Fv variants against a DUF4783 domain-containing protein from Puia dinghuensis

This site asks one binder surface to solve two chemical problems at once. Most of it is the face of a β-sheet, where greasy side chains sit beside both positive and negative ones. A binder must cover the hydrophobic patches closely and also find partners for the charges, because a charge buried without a partner is costly. The target is a DUF4783 domain-containing protein from Puia dinghuensis, and the binder is an antibody Fv made of VH and VL. All structures and binding outcomes here are computed from modelled interfaces, not measured, so whether any variant really binds is unknown.

Target sequence: MVVLTVSFVLVSLRPPLYTVDEITNAIRVGNATELSRYLDSRVDISLPEKTDTYSKIQAEMIIRDFFATNGVQNFLIKHRSSNGGGTEFCVGVLQTRNGDYRTTLFVKQKGDRQLLQELRFQTQ

Starting Fv: VH: QVQLQQPGAELVKPGASVKMSCKASGYTFTDYAMTWVKQRPGQGLEWIGDIAPKRDFPNYNEKFKSKATLTVDTSSSTAYMQLRSLTSEDSAVYYCARSPDVFYPPGYYNGYWGQGTSVTVSS VL: DIVLTQSPVSLAVSLGQRATISCRASESLYFLGVDYLYWYQQKPGQAPKLLIYRASILASGIPARFSGSGSRTDFTLTIHPVEADDVATYYCQQLHDLTQTFGGGTKLEIK

Predicted structure:
């Protein structure tokens, strides 16, 4: 009885997870399926060759192909900002076997969730 | 054709606040961010922060987070900066400049500037 | 924060001669094939005016006698030939990670 109480207190020391953390973790490991859980129904995707607004399903397919083609190795956060109302952006570097991409992402509060509105991968 | 209109001068007392405007014309206001820059007399340029109307939240230089508040009014195509708890060190010219939104590669950064607002803090 | 050190603090150059202004960054400004270093001209009572972006690209409407060079941490603004209209203070600026840092400025005078 008492031992279980002590274990509960120790577990509660980890920091809270945010939607941006979940998104950046999915990008870091190249997991388009996990990333898709946070896509809005329409999302702006920019790749070096193409920029458009896509459905959630289309965006997942495009991102999966991009991650697979480039061979994702890591993602490094360089800057992040929040307004405290559920709007956040993040800039980082996606490291791949084909080189590095400047990556920008933007989430907004939509109802009771934060959802990705824009995601960009740029060579410069 | 791009123009950023700022008031010319503000005379204010220590401890007060001042809110200055930067009215934009000649472009789609929501397609760009607005950058704010401080220049004290005889001194160099210092970045305060920027705000993108599309995202409605600012990105601050940490030094200015407790001093400045950046806002926008999309209906009037106007950016605002409020400075609070004014001291003599806040006496400066304050510029607005149009900058790319954070989602675009930095290119022609700060290519269009307002004329500056001269703030004088004196008792 | 990235510190930009300009040199000299001031210089005087004869009309028609070459002015050379240096900007040194405390960290590399190079990212994905681009150096994020910018040059501005400011005359008394006026806003800064963009001269050079991405280290070496001449801004629209700027005379070809202005040029920028350098990479990573060491950058140079060159004015050749110097004209009377070039009397101003010149600033470098970095934009490497969404923060902006300006150099301390270099005042150009005609001797």
């Amino acid at each position: 009885m008492v031992v279980l109480t002590v274990s509960f207190v120790l577990v509660s020391l980890r920091p809270p997870l945010y939607t941006v953390d979940e998104i950046t973790n999915a990008i870091r490991v190249g997991n388009a399926t996990e990333l898709s859980r946070y896509l809005d129904s329409r999302v702006d995707i920019s790749l070096p060759e193409k920029t458009d607004t896509y459905s959630k399903i289309q965006a997942e397919m495009i991102i999966r192909d991009f991650f697979a083609t480039n061979g994702v190795q890591n993602f490094l956060i360089k800057h992040r900002s929040s307004n405290g109302g559920g709007t956040e952006f993040c800039v980082g570097v996606l490291q791949t076997r084909n080189g590095d991409y400047r990556t920008t992402l933007f989430v907004k509060q939509k109802g009771d969730r934060q959802l990705l509105q824009e995601l960009r991968f740029q060579t410069q | 054709q791009v123009q950023l209109q700022q008031p010319g001068a503000e005379l204010v007392k220590p401890g007060a606040s001042v809110k200055m405007s930067c009215k934009a014309s000649g472009y789609t206001f929501t397609d760009y961010a607005m950058t704010w820059v401080k220049q004290r007399p005889g001194q160099g340029l210092e970045w305060i922060g920027d705000i993108a109307p599309k995202r409605d939240f600012p990105n601050y230089n940490e030094k200015f987070k407790s001093k400045a508040t950046l806002t926008v009014d999309t209906s009037s195509s106007t950016a605002y900066m409020q400075l609070r708890s004014l001291t003599s060190e806040d006496s400066a010219v304050y510029y607005c400049a149009r900058s790319p939104d954070v989602f675009y590669p930095p290119g022609y950064y700060n290519g269009y500037w307002g004329q500056g607002t001269s703030v004088t803090v004196s008792s | 924060d990235i510190v930009l050190t300009q040199s000299p603090v001031s210089l005087a150059v004869s009309l028609g001669q070459r002015a050379t202004i240096s900007c040194r960054a405390s960290e590399s400004l190079y990212f994905l094939g681009v150096d994020y270093l910018y040059w501005y001209q400011q005359k008394p009572g006026q806003a800064p005016k963009l001269l050079i972006y991405r280290a070496s690209i001449l801004a629209s409407g700027i005379p070809a006698r202005f040029s920028g060079s350098g990479s990573r941490t060491d950058f140079t603004l060159t004015i050749h030939p110097v004209e009377a209209d070039d009397v101003a203070t010149y600033y470098c600026q970095q934009l490497h990670d969404l923060t902006q840092t300006f150099g301390g400025g270099t005042k150009l005078e005609i001797k």

Residues are numbered sequentially along each chain, not by an antibody scheme. In the starting model, VH F57 in CDR-H2 lies over target F89 and F106, together with S81, S82, N83 and T87. VH F103 in CDR-H3 covers T104, L105 and F106, and VL L98 sits on H79, F89 and V91. VH K54 and R55 both pair with the acidic target residue E118, while VL F31 and L32 reach R102. Each mutant below is compared with the running best, the strongest predicted design up to that point.

The first mutant carries R55→V in CDR-H2 of VH. The arginine packs on target F106 and forms a salt bridge with E118. In the R55→V variant, recognition of the target is predicted to be poorer than in the running best, so R55 stays. The model does not settle on a reliable placement for the valine, so its contacts cannot be read. A likely reason is that valine has no charge or polar group to offer E118.

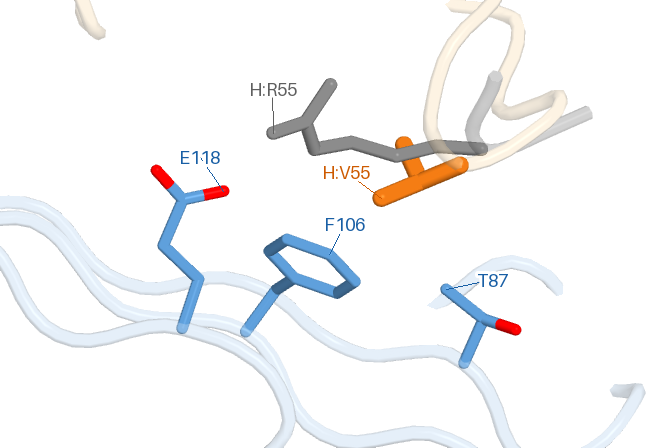
Close-up of VH R55→V with target residues T87, F106 and E118; the old side chain is gray, the new one orange and the target blue. The close-ups each come from a single predicted structure, whose polar contacts are dashed; a bond that most other predictions lack is treated as absent in the text.

The same position next takes R55→Y, again replacing the side chain that packs on F106 and pairs with E118. It is the R55→Y variant whose binding to the target is assessed here, and that binding is predicted to be stronger than that of the running best. Y55 is carried forward. The tyrosine packs on F106 and hydrogen-bonds to E118. Nearby, VH D101 gains a salt bridge with R120, while VH F103 gives up its packing on E118 and a backbone hydrogen bond to Q122. Tyrosine probably suits this spot because its aromatic ring matches F106 while its hydroxyl still serves E118.

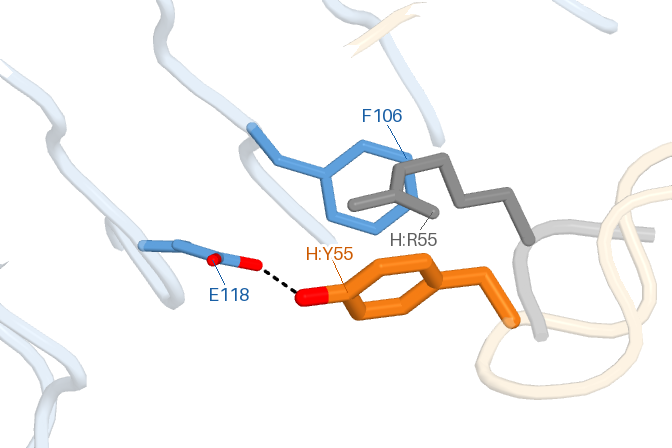
Close-up of VH R55→Y with target residues F106 and E118.

In CDR-H3 of VH, the substitution is Y104→V. The tyrosine packs on target R120. When Y104→V is introduced into the running best, predicted binding to the target declines, and Y104 is kept. The valine makes only slight contact with R120 and Q122, although VL V34 picks up packing on Q124. The smaller side chain has no aromatic ring to lay against the arginine, which may be what is missed.

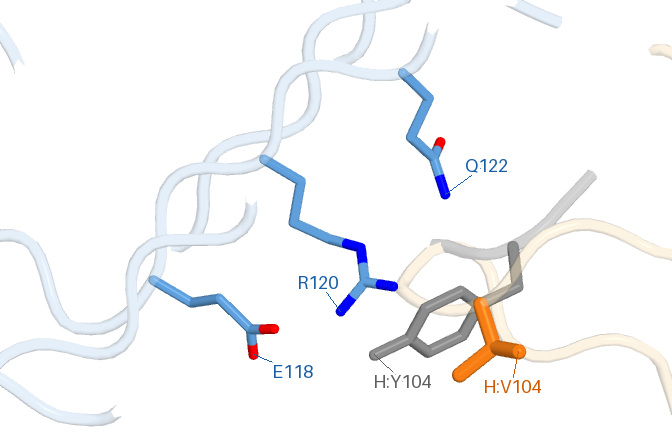
Close-up of VH Y104→V with target residues E118, R120 and Q122.

On the light chain, F31→I changes a CDR-L1 residue that packs on target K78, V93 and R102. The interaction made by the F31→I variant is predicted to lose a great deal of strength against the running best, and the phenylalanine remains. The isoleucine has no dependable position in the model. The inference is that this mixed patch, one hydrophobic residue between two basic ones, favors an aromatic ring over a branched aliphatic chain.

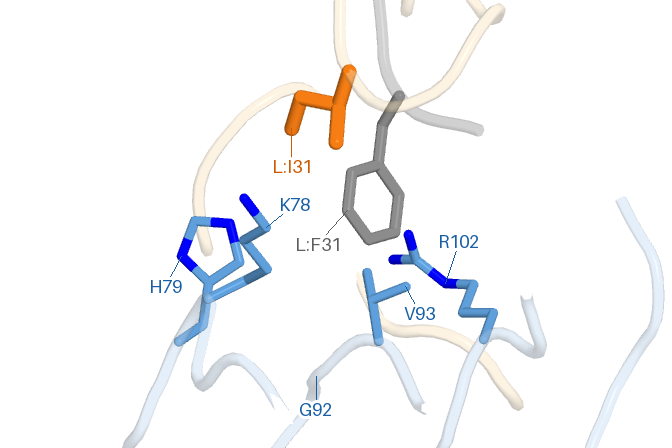
Close-up of VL F31→I with target residues K78, H79, G92, V93 and R102.

Back in CDR-H3 of VH, the mutant is F103→V. The phenylalanine packs on target F89, T104, F106 and R120, and its backbone hydrogen-bonds to R120. The predicted outcome of F103→V for engagement of the target is a heavy loss, and F103 stays in place. No trustworthy pose emerges for the valine, so the fate of those contacts is unclear. Valine is much smaller and not aromatic, so it probably cannot cover the same hydrophobic area.

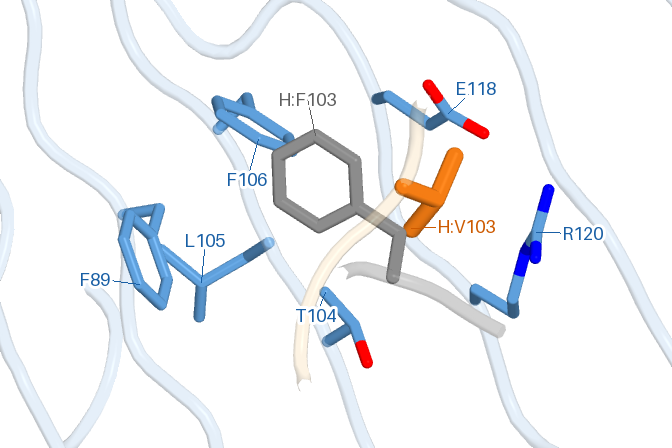
Close-up of VH F103→V with target residues F89, T104, L105, F106, E118 and R120.

Position 104 of VH is revisited with Y104→D, which puts an acid where the tyrosine packs on target R120. In the Y104→D variant, recognition of the target is predicted to be poorer than in the running best, and the tyrosine is retained. The aspartate grazes R120 without a clear salt bridge. Two salt bridges elsewhere also disappear, K54 with D44 and D101 with R120. A negative charge near R120 looks attractive on paper, but it does not seem to make up for the lost aromatic ring.

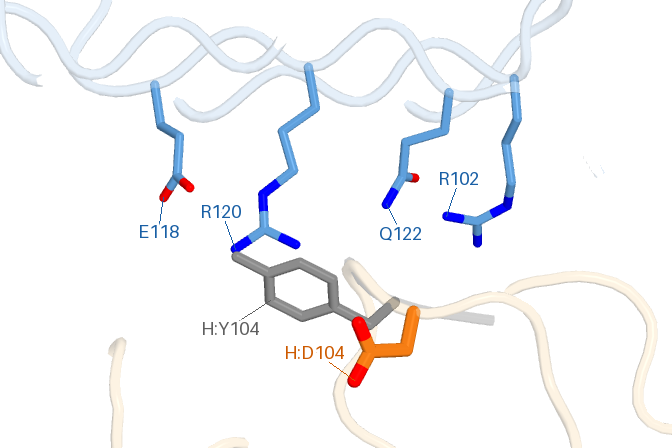
Close-up of VH Y104→D with target residues R102, E118, R120 and Q122.

F57→Y adds a single hydroxyl to the CDR-H2 phenylalanine of VH, which packs on target S82, N83, T87 and F89. It is the F57→Y variant whose binding to the target is assessed here, and that binding is predicted to be far weaker than that of the running best. F57 is kept. The tyrosine cannot be placed with confidence, so the contacts do not explain the drop. One possibility is that the extra polar group is poorly accommodated in a tightly packed spot.

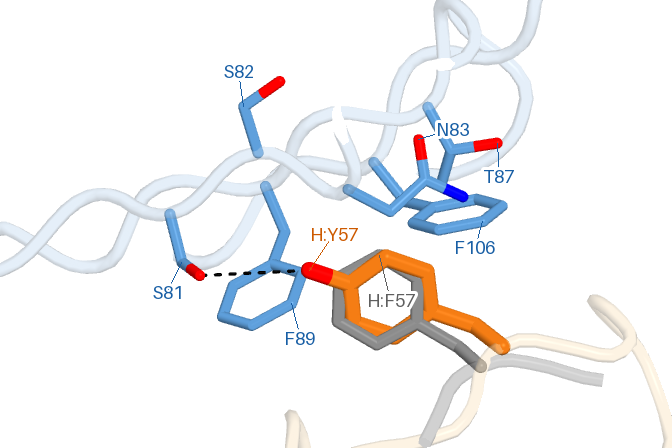
Close-up of VH F57→Y with target residues S81, S82, N83, T87, F89 and F106.

A52→I enlarges a small CDR-H2 residue of VH that has no steady contact with the target. When A52→I is introduced into the running best, predicted binding to the target improves, and I52 is carried forward. Even so, the isoleucine shows no steady target contact of its own, and the salt bridge between VH D101 and R120 is lost. The contacts therefore do not account for the gain. The larger hydrophobic side chain may help to support the loop, but that is only a guess.

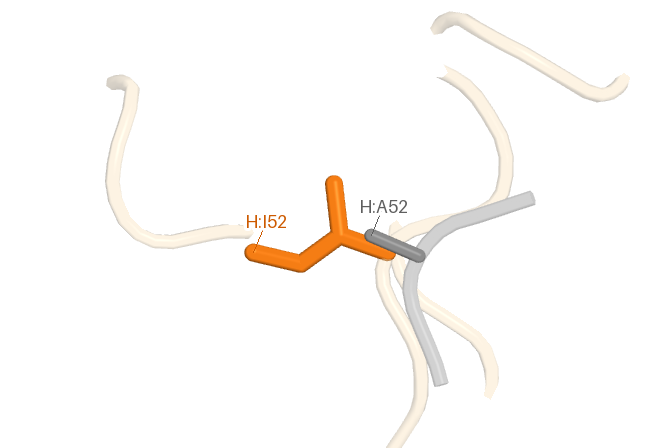
Close-up of VH A52→I, with no target residue close enough to be drawn.

The next mutant is Y55→M, at the CDR-H2 position of VH where tyrosine packs on target F106 and hydrogen-bonds to E118. The interaction made by the Y55→M variant is predicted to lose strength against the running best, so Y55 remains. Methionine keeps the packing on F106 but has no hydrogen bond to E118, and VL L32 gains packing on Q124. The likely cost is the polar link to the acid, which a thioether cannot readily replace.

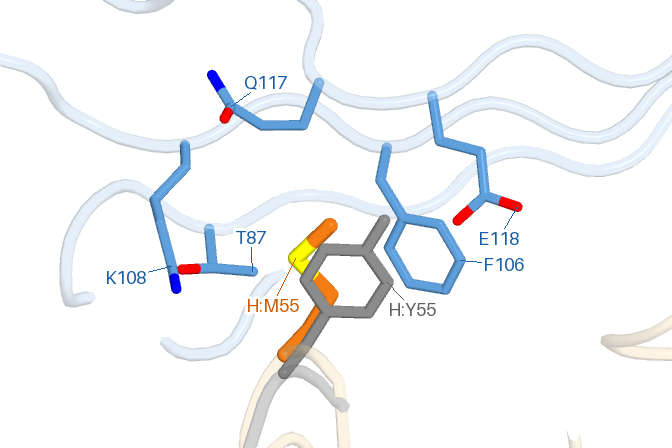
Close-up of VH Y55→M with target residues T87, F106, K108, Q117 and E118.

F31→N returns to CDR-L1 of VL, where the phenylalanine now packs on target K78, V91, V93 and R102. The predicted outcome of F31→N for engagement of the target is a loss, and F31 stays. The asparagine has only a faint contact with V93. A small polar side chain offers little to the valines, which probably explains much of the decline.

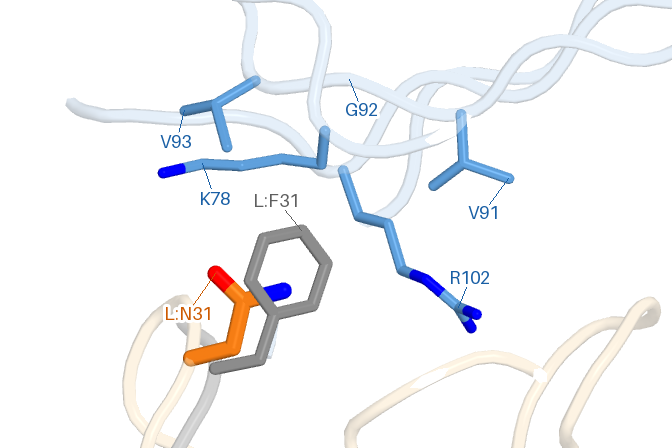
Close-up of VL F31→N with target residues K78, V91, G92, V93 and R102.

F31→L tries a hydrophobic replacement for the same ring, with the same four target residues at stake. In the F31→L variant, recognition of the target is predicted to be poorer than in the running best, and the phenylalanine is retained. The leucine makes only light contact with K78, V93 and R102. Greasiness alone does not seem to be enough here, and the flat aromatic ring probably matters too.

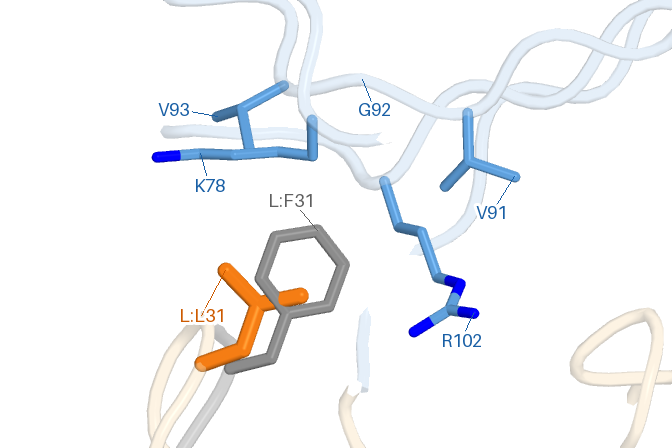
Close-up of VL F31→L with target residues K78, V91, G92, V93 and R102.

P105→G replaces a CDR-H3 proline of VH that has no steady contact with the target. It is the P105→G variant whose binding to the target is assessed here, and that binding is predicted to be much stronger than that of the running best. G105 is carried forward. The glycine itself only brushes R102, but VH V102 gains packing on H79 and VL L98 gains packing on S81. Glycine is smaller and more flexible than proline, so the loop may settle more favorably against the sheet.

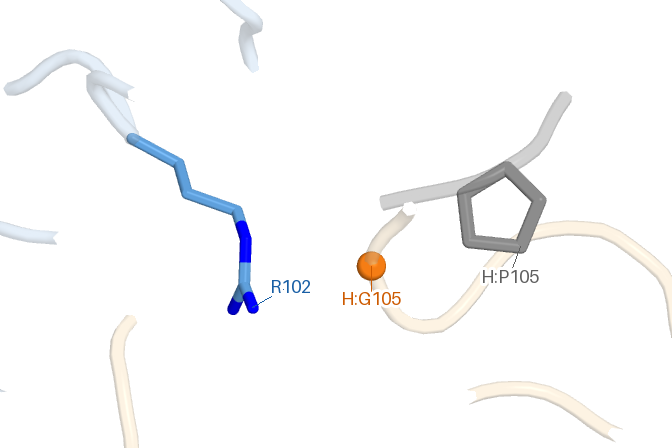
Close-up of VH P105→G, with the old binder laid onto the new pose and target residue R102 drawn.

In CDR-L3 of VL, H96→G removes a side chain that packs on target K78, at a residue whose backbone hydrogen-bonds to H79. When H96→G is introduced into the running best, predicted binding to the target declines sharply, and H96 is kept. The glycine holds no steady target contact. On VH, I52 loses its packing on F89, F57 loses F106, and N59 loses its hydrogen bond to S81. Because glycine still has a backbone, losing the H79 bond suggests that the loop has shifted.

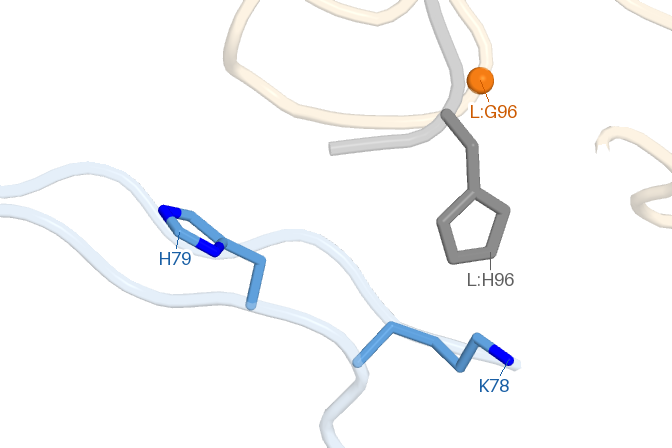
Close-up of VL H96→G with target residues K78 and H79.

L98→V trims a CDR-L3 leucine of VL that packs on target H79, S81 and F89. The interaction made by the L98→V variant is predicted to lose strength against the running best, which keeps L98. The valine holds on to H79 only. Also gone are the packing of VH I52 on F89, the backbone hydrogen bond from VH F103 to R120, and the hydrogen bond from VL Y36 to R102. The shorter side chain probably fills the space over F89 less well.

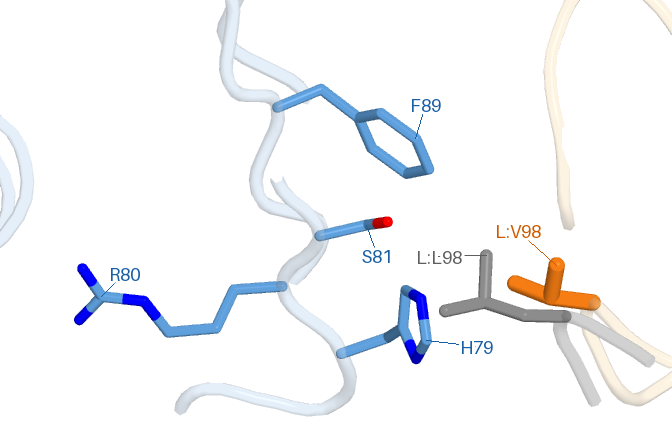
Close-up of VL L98→V with target residues H79, R80, S81 and F89.

The overall best is therefore the Fv carrying A52→I, R55→Y and P105→G, all in VH. Its predicted binding is far stronger than that of the starting Fv, and its modelled interface is confident.

Final Fv: VH: QVQLQQPGAELVKPGASVKMSCKASGYTFTDYAMTWVKQRPGQGLEWIGDIIPKYDFPNYNEKFKSKATLTVDTSSSTAYMQLRSLTSEDSAVYYCARSPDVFYGPGYYNGYWGQGTSVTVSS VL: DIVLTQSPVSLAVSLGQRATISCRASESLYFLGVDYLYWYQQKPGQAPKLLIYRASILASGIPARFSGSGSRTDFTLTIHPVEADDVATYYCQQLHDLTQTFGGGTKLEIK

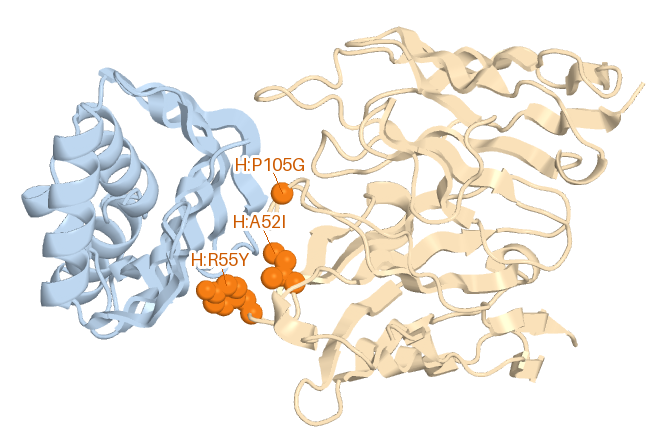
The whole final complex, with the target pale blue, the binder pale orange and the side chains that differ from the start shown as orange spheres.

What this target wants, as far as the predictions show, is an aromatic and hydrophobic core with polar partners around it. VH F57 and F103 cover F89 and F106. The predictions favor phenylalanine at both, disfavoring even an added hydroxyl at 57 and a small aliphatic at 103. VL F31 also needs its ring, since isoleucine, asparagine and leucine are all predicted to be worse against K78, V93 and R102. VL L98 calls for leucine's full length over H79, S81 and F89.

At VH 55, the best side chain tried combines a ring for F106 with a polar group for E118. Arginine is second to tyrosine, valine falls below arginine, and methionine falls below tyrosine. VH Y104 is better left aromatic beside R120, and VL H96 should not be cut back to glycine. VH K54, which forms salt bridges with D44 and E118 in the final model, was never varied, so its value is inferred from contacts alone.

Residues away from direct contact matter as well. Isoleucine at VH 52 and glycine at VH 105 are both favored, though the reasons remain tentative. The things to avoid are small or purely aliphatic replacements for the aromatic residues, and an acid at VH 104 in the hope that charge alone will capture R120.